Nanobody variants against the Campylobacter ribonuclease P protein component

Target, the protein component of Campylobacter ribonuclease P: MKINKFDSISDAKEFSRVYQNAKKWHCDLAIVYFLESDTSRFAAVASKKIGKAVVRNRVKRVFRAAFSTLSSELKNGIYIFIAKSGADKVPFDKICKNFKWALKRMDSIKQ

Starting nanobody, numbered sequentially along its chain: EVQLLESGGGLVQPGGSLRLSCAASGFTFSDYFTSWVRQAPGKGPEWVSGILEIVGMTYYADSVKGRFTISRDNSKNTLYLQMNSLRAEDTAVYYCAKRMPNGPASGIDYRGQGTLVTVSS

Predicted structure:
């Protein structure tokens, strides 16, 4: 599923490469990975602790929507957002603020 | 203090099996991407396998896929590598490794002393 210029991540090797090499930030609702690259990709992933598949899929959709609001401001690269337990209960505007804060700390924002 | 202690290495014939263990203290594995990395004599480190428990996913290098299995026992805070169908090329010192949260990019931040696996007739 594409978000602006960001394609989805479907290859296990790409997930693994990001987890091995990317900057990461742990915040209350998410673990955020960013690997600067000429290719731009995004994935939303849900913790097993969030609950049943319906709830996990809803959280992933919300995370994709939040990323979309910020995507035009971002440097090229590969982004993975992992929803932590409780993220399914956080209001959308608070998710967006937390994402922007984390992405600023990771130097992911264009000049 | 984070500590990682690998064990289970040894001498084995080609085609044989070993199970490596990595006991961890000072952190809980669940939120961290943790890996097995190996280094053969005279070569640079090679990432072998990784697990990200929070999402229940495992990952393997092409050279070991189908032969090695990474797993965890959360009650023992221990990471495992089951190695089957061993080849001479698998001879190396094997390390478990963990990356730091909220830090600079790249690489393996912590590893233990390693455990030697020798595959030889």
């Amino acid at each position: 599923m594409k978000i602006n210029k960001f394609d989805s991540i479907s290859d296990a090797k790409e997930f693994s490469r990001v987890y091995q090499n990317a900057k990461k930030w742990h915040c209350d609702l998410a673990i955020v990975y960013f690997l600067e690259s000429d290719t731009s990709r995004f994935a939303a992933v849900a913790s097993k602790k969030i609950g049943k598949a319906v709830v996990r899929n809803r959280v992933k959709r919300v995370f994709r929507a939040a990323f979309s609001t910020l995507s035009s401001e971002l440097k090229n690269g590969i982004y993975i957002f992992i929803a932590k337990s409780g993220a399914d209960k956080v209001p959308f505007d608070k998710i967006c603020k937390n994402f922007k804060w984390a992405l600023k700390r990771m130097d992911s924002i264009k000049q | 203090e984070v500590q990682l202690l690998e064990s289970g290495g040894g001498l084995v014939q080609p085609g044989g099996s070993l199970r490596l263990s990595c006991a961890a203290s000072g952190f809980t594995f669940s939120d961290y991407f943790t890996s097995w990395v190996r280094q053969a004599p005279g070569k640079g480190p090679e990432w072998v396998s990784g697990i990200l428990e929070i999402v229940g996913m495992t990952y393997y290098a092409d050279s070991v896929k189908g032969r090695f299995t990474i797993s965890r026992d959360n009650s023992k805070n221990t990471l495992y590598l089951q190695m089957n169908s061993l080849r001479a090329e698998d001879t190396a010192v094997y390390y478990c490794a963990k990356r730091m949260p909220n830090g600079p990019a790249s690489g393996i931040d912590y590893r233990g002393q390693g455990t030697l696996v020798t595959v030889s007739s």

All structures here are computer models, and every effect on binding is predicted from them rather than measured.

1. How should the R99L mutant be ranked against the starting nanobody in binding the target? Prediction: Below it, so the start remains the running best. R99, in the binder's CDR3, hydrogen-bonds to the backbone of target Y19, Q20 and A22 and rests against Q20 and N21 at the end of a helix. The mutant cannot be placed reliably on the target. Leucine probably lacks the reach and positive charge that suit this polar site.

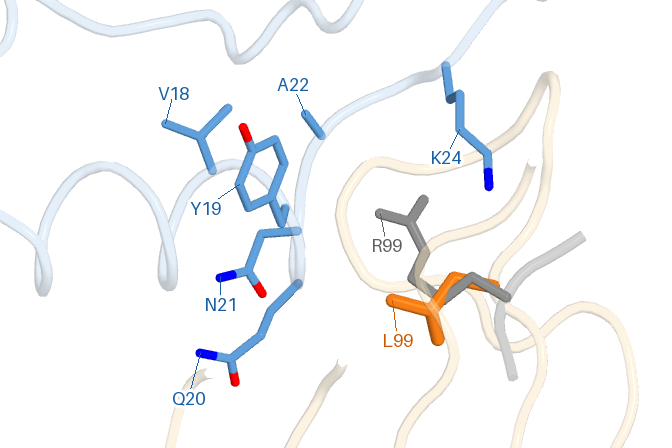
R99L with target V18, Y19, Q20, N21, A22 and K24, showing the old side chain in gray, the new one in orange and target residues in blue. Here and below, any dashes link polar atoms that lie close in one sampled model; the description keeps to bonds found in a majority of the models.

2. Does E53D weaken binding? Prediction: No, binding looks unaffected, and E53 stays. This CDR2 glutamate forms a salt bridge with K48 in a target loop. The shorter aspartate keeps the bridge and adds a backbone hydrogen bond to the same lysine, with no evident net benefit.

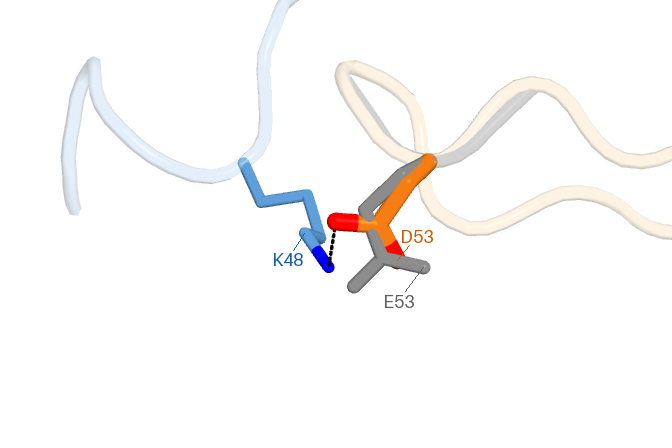
E53D beside target K48.

3. Is it true that V55D would leave binding unaffected? Prediction: No, binding would be expected to drop. V55 in CDR2 sits against V45 and I82, hydrophobic residues on the target's strands. With aspartate, the model finds no dependable binding arrangement, plausibly because a charge is costly to bury against such a surface.

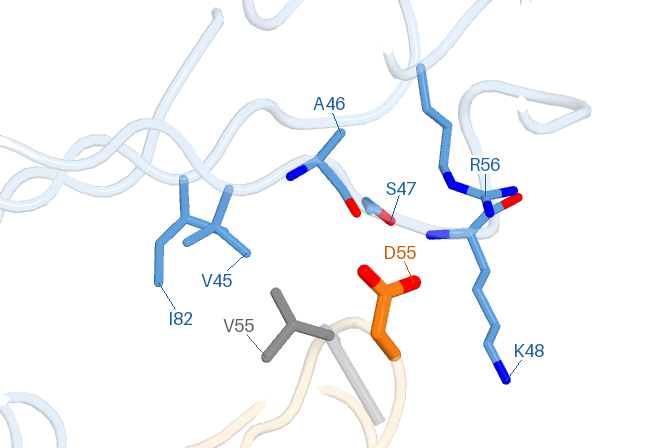
V55D with target residues including V45, K48, R56 and I82.

4. What verdict would you give R99D for binding the target? Prediction: Unfavourable; computed binding goes down. The mutant's position on the target is uncertain. An aspartate side chain cannot donate the hydrogen bonds that arginine gives the target backbone, and its negative charge is likely a poor match for the carbonyl oxygens there.

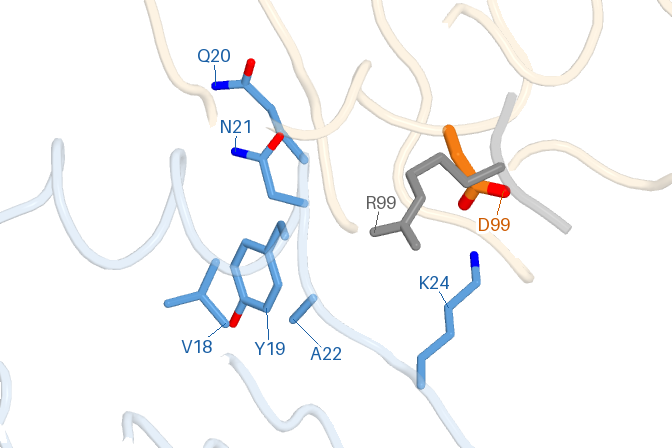
R99D laid onto the earlier design's pose, with target V18 through A22 and K24.

5. Would swapping the running best for the L52F mutant improve binding? Prediction: Yes, an improvement, and it becomes the running best. Leucine at this CDR2 position touches only target Y19, whereas phenylalanine also reaches target Y33 and I82. The broad ring seems to fill the hydrophobic patch between helix and strands well enough to outweigh losses elsewhere: binder E53 gives up its salt bridge to target K48, and binder R99 its packing against target N21.

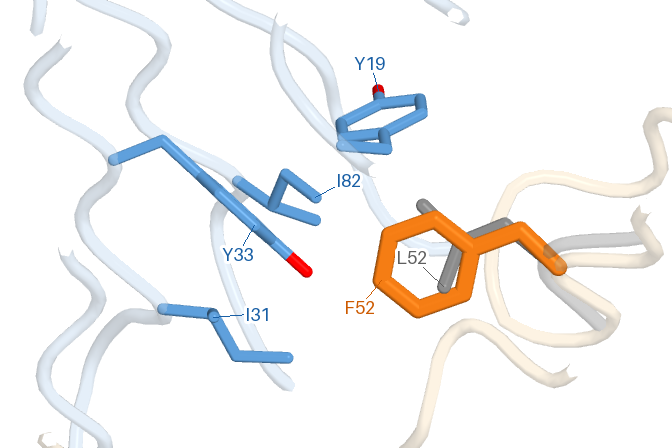
L52F with target Y19, I31, Y33 and I82.

6. Does the N102L mutant hold on to the target more tightly? Prediction: Seemingly not; its modelled grip loosens greatly. N102 in CDR3 lies against target W25 and hydrogen-bonds to its backbone, while pairing main chain to main chain with target K24. No trustworthy complex emerges with leucine, which suggests that the polar amide helps fasten the loop along this strand.

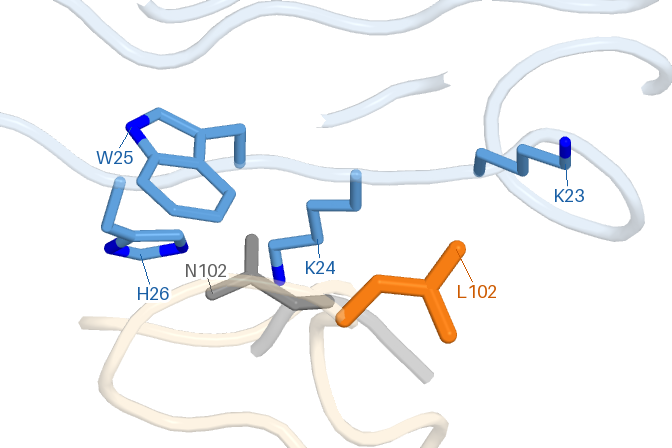
N102L with target K23, K24, W25 and H26.

7. How should D31Y be ranked against the running best? Prediction: Above it, and the replacement is carried forward. The CDR1 aspartate only grazes target H26, I31 and K84, while tyrosine settles against K84. An acid might seem the natural partner for lysine, but a ring lying along the lysine's hydrocarbon stem apparently serves better here.

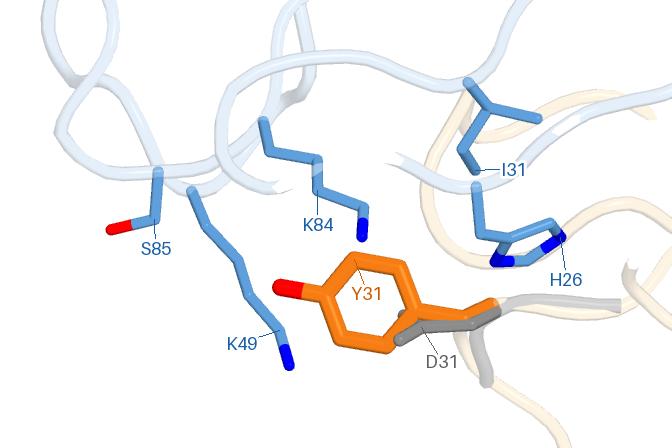
D31Y with target H26, I31, K49, K84 and S85.

8. Does F52T weaken binding? Prediction: Yes, by a large margin in the model. Binder F52 spans target Y19, Y33 and I82, and the threonine mutant has no well-defined placement. A small, partly polar side chain presumably leaves this hydrophobic patch unfilled.

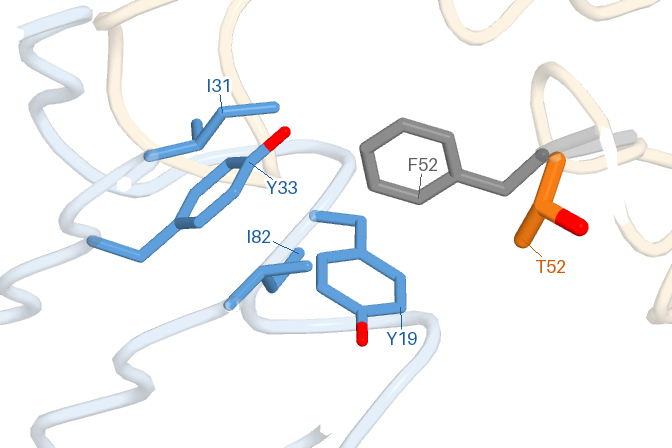
F52T laid onto the earlier design's pose, with target Y19, I31, Y33 and I82.

9. Is it true that Y32N would leave binding unaffected? Prediction: No, binding would be expected to rise, and this mutant is the new running best. The CDR1 tyrosine leans on target H26, whereas asparagine hydrogen-bonds to target K24. That polar contact may be worth more than the ring's packing, even though binder R99 loses its backbone hydrogen bond to K24 and binder P101 no longer rests on H26.

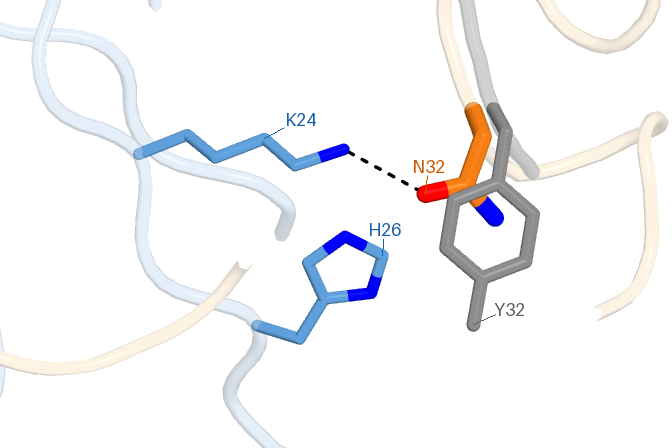
Y32N with target K24 and H26.

10. What verdict would you give R99D on the present running best? Prediction: Strongly unfavourable; computed binding falls a long way. Binder R99 now hydrogen-bonds to the backbone of target Q20, N21 and A22, and aspartate again leaves the complex unresolved. The replacements in CDR1 and CDR2 do not appear to make this site dispensable.

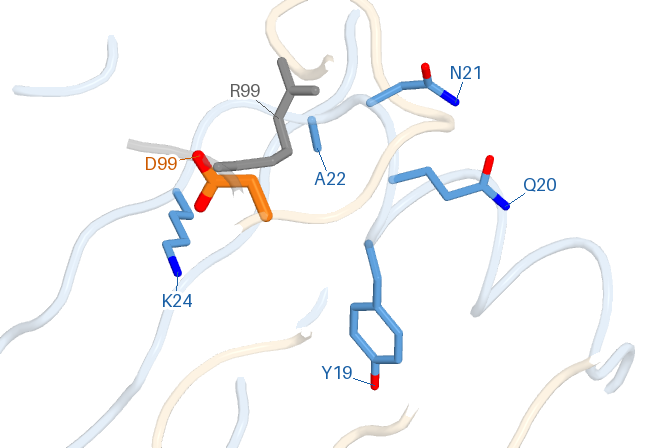
R99D laid onto the earlier design's pose, with target Y19, Q20, N21, A22 and K24.

11. Would swapping the running best for the Y59V mutant improve binding? Prediction: No, a setback. Y59 in CDR2 lies along the target helix, covering A12, F15, S16 and Y19. Valine reaches only S16. Binder M57 comes into contact with target Y19, but seemingly cannot make up for the missing ring.

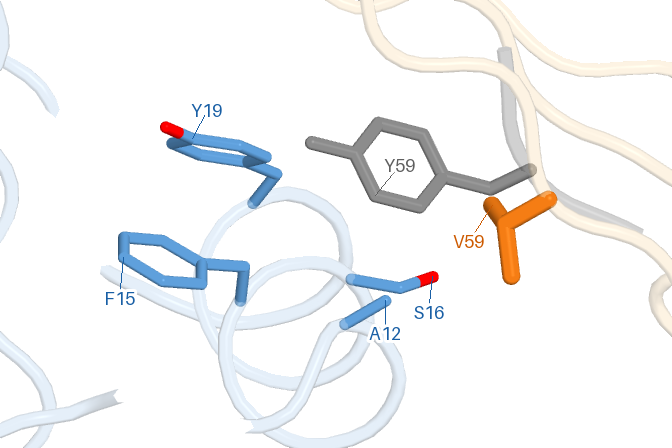
Y59V with target A12, F15, S16 and Y19.

12. Does the P101Y mutant hold on more tightly? Prediction: Seemingly not; its modelled grip stays similar, and the running best is unchanged. The CDR3 proline hardly meets target K24. Tyrosine does pack against it, but binder R99 loses its packing on target N21, so the gain and loss may cancel.

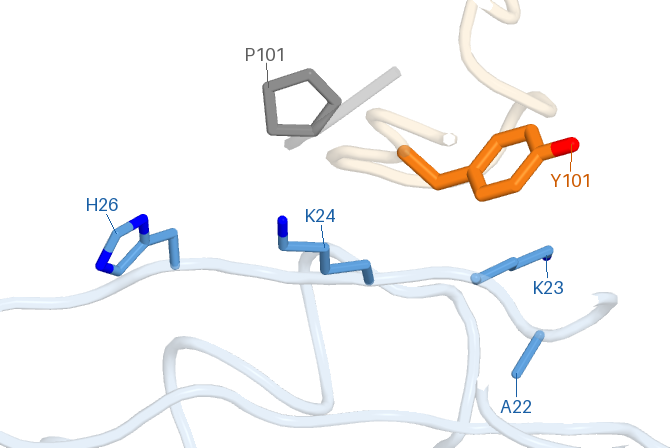
P101Y with target A22, K23, K24 and H26.

13. How should F52L be ranked against the running best? Prediction: Below it, so F52 stays. Going back to leucine keeps the contact with target Y19 but gives up Y33 and I82. Binder E53 regains its salt bridge with target K48, and binder A105 meets target K23. As in mutant 5, covering the hydrophobic patch appears to matter more than that salt bridge.

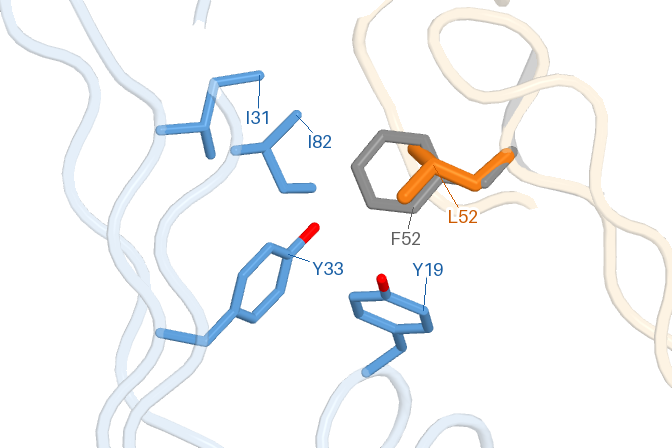
F52L with target Y19, I31, Y33 and I82.

14. Does S30Y weaken binding? Prediction: No, it strengthens modelled binding and joins the running best. Serine in CDR1 only brushes target K49, while tyrosine lies against it and hydrogen-bonds to target S47. Its length and hydroxyl seem well suited to this loop. Other shifts may contribute: binder I54 gains packing on target I31 and I82 while losing its main-chain hydrogen bond with K48, and binder P101 closes onto target K24.

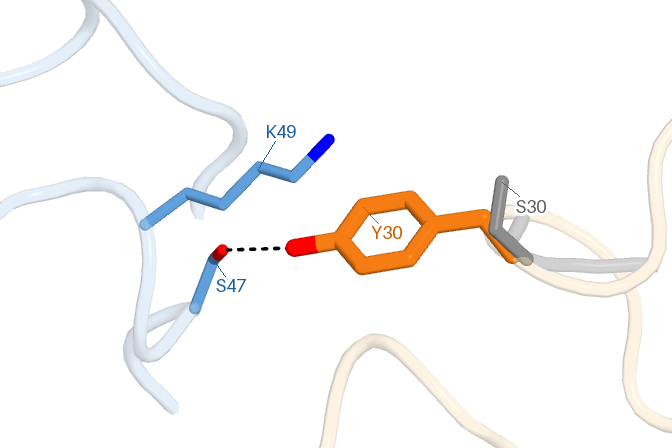
S30Y with target S47 and K49.

15. Is it true that F33D would leave binding unaffected? Prediction: No, binding would be expected to drop sharply. F33 in the binder's CDR1 presses against Y19 and Q20 on the target helix. The aspartate mutant cannot be positioned with confidence, probably because it removes aromatic packing and puts a charge in its place.

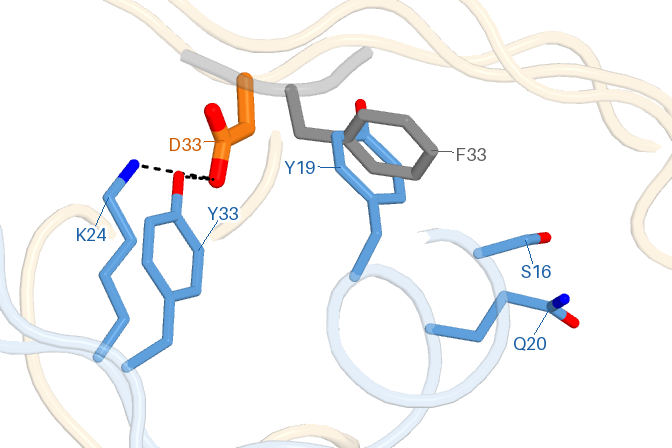
Binder F33D with target S16, Y19, Q20, K24 and Y33.

16. What verdict would you give Y59G? Prediction: Very unfavourable; computed binding goes far down. The binder's tyrosine covers target A12, S16 and Y19, and glycine keeps no lasting contact, although binder M57 now touches S16 and Y19. Together with the milder loss for valine, this suggests that the helix face needs a large side chain.

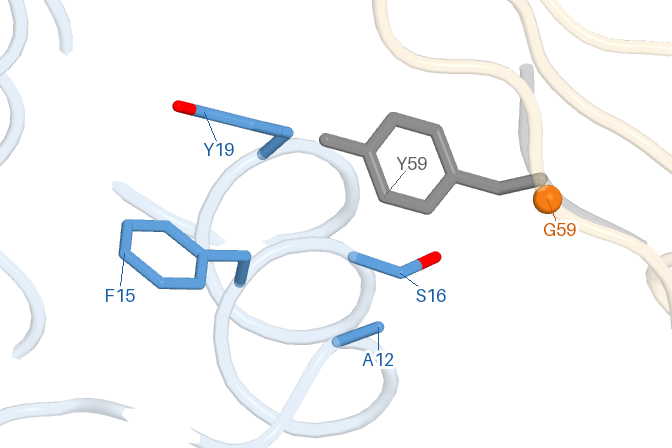
Y59G with target A12, F15, S16 and Y19.

17. Would swapping the running best for the P101G mutant improve binding? Prediction: Yes, an improvement, and it is carried forward. Proline now rests on target K24, which glycine scarcely touches, so the benefit probably comes through its neighbours. Binder N102 gains packing on target H26 while losing its main-chain bond with K24, and binder S106 hydrogen-bonds to the K24 backbone. Glycine may give CDR3 a freedom to settle that neither proline nor tyrosine allows.

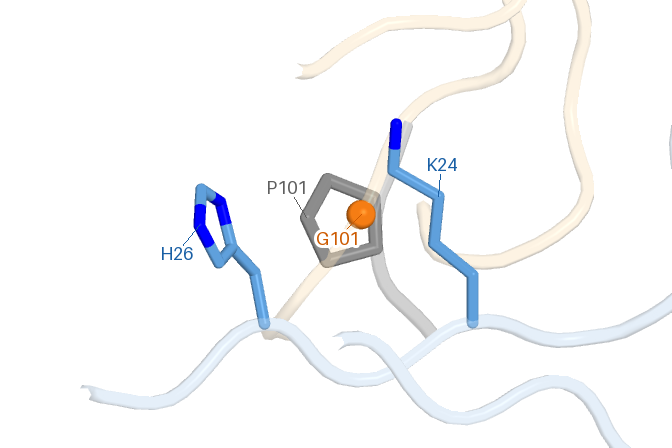
P101G with target K24 and H26.

18. Does the R99H mutant hold on more tightly? Prediction: Seemingly not; its modelled grip is much looser. In the running best, R99 hydrogen-bonds to the backbone of target Q20, lies against Q20 and N21, and bonds through its own backbone to target K24. Histidine yields no convincing complex. It can donate hydrogen bonds, but is shorter and mostly uncharged, which may explain the loss.

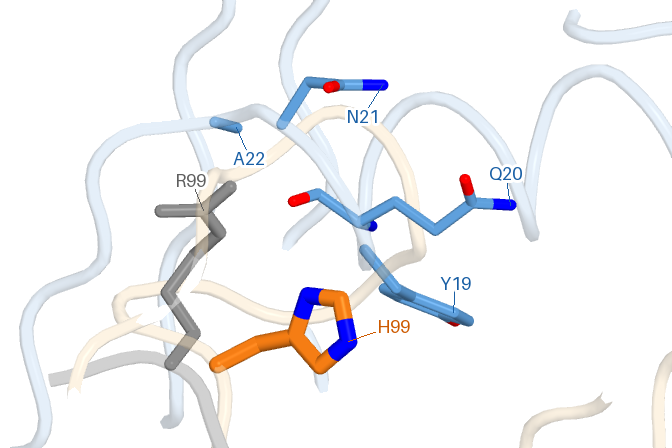
R99H laid onto the earlier design's pose, with target Y19, Q20, N21 and A22.

19. How should R99K be ranked against the running best? Prediction: Level with it, so R99 is kept. Lysine leaves arginine's contacts with target Q20 and N21 and lies against K23 and K24. New main-chain hydrogen bonds join binder G107 to target N21 and A22, and binder I108 to target Q20. Binder S106 loses its bond to target K24, while binder K98 no longer sits near that like charge. A long, positive side chain thus seems sufficient, with CDR3 rearranging around it.

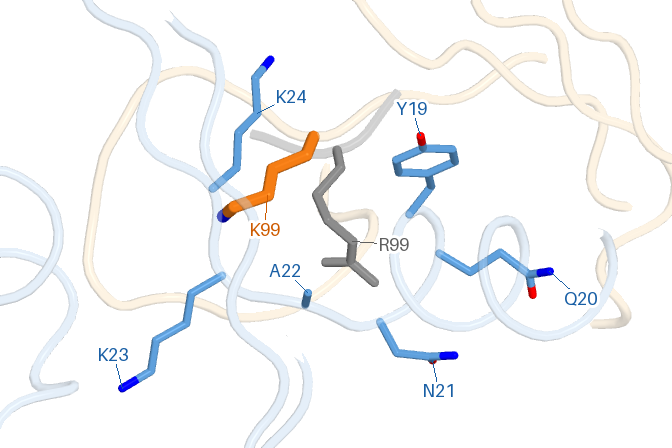
R99K with target Y19 through K24.

The best design overall is mutant 17, which carries S30Y+D31Y+Y32N+L52F+P101G. It is predicted to bind far better than the start, and its interface is modelled with confidence.

Its sequence: EVQLLESGGGLVQPGGSLRLSCAASGFTFYYNFTSWVRQAPGKGPEWVSGIFEIVGMTYYADSVKGRFTISRDNSKNTLYLQMNSLRAEDTAVYYCAKRMGNGPASGIDYRGQGTLVTVSS

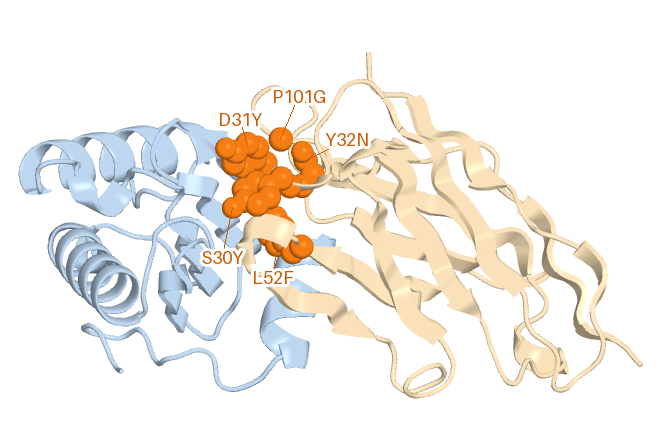
The whole final complex, with the target in pale blue, the binder in pale orange and side chains that differ from the start as orange spheres.

The predictions favour a binder that covers the target helix and neighbouring strands with aromatic and hydrophobic side chains. Binder F33, F52 and Y59 gather around target Y19, with F52 extending to target Y33 and I82, while binder V55 covers target V45 and I82. In CDR1, tyrosines at 30 and 31 reach the target's loop lysines K49 and K84, and asparagine at 32 offers a hydrogen bond to target K24. Framework W47 and D62 meet target Q20 and K13, respectively, but their importance is untested.

In CDR3, the predictions favour arginine or lysine at 99, a flexible glycine at 101 and a polar asparagine at 102 beside target W25 and H26. They count against shrinking the rings at binder positions 52 and 59, putting aspartate at 33 or 55, placing leucine at 102, and using a shorter, neutral or acidic residue at 99. Although the target site is rich in lysine, the modelled preference is for filling its hydrophobic surfaces and hydrogen-bonding to its backbone over adding negative charge.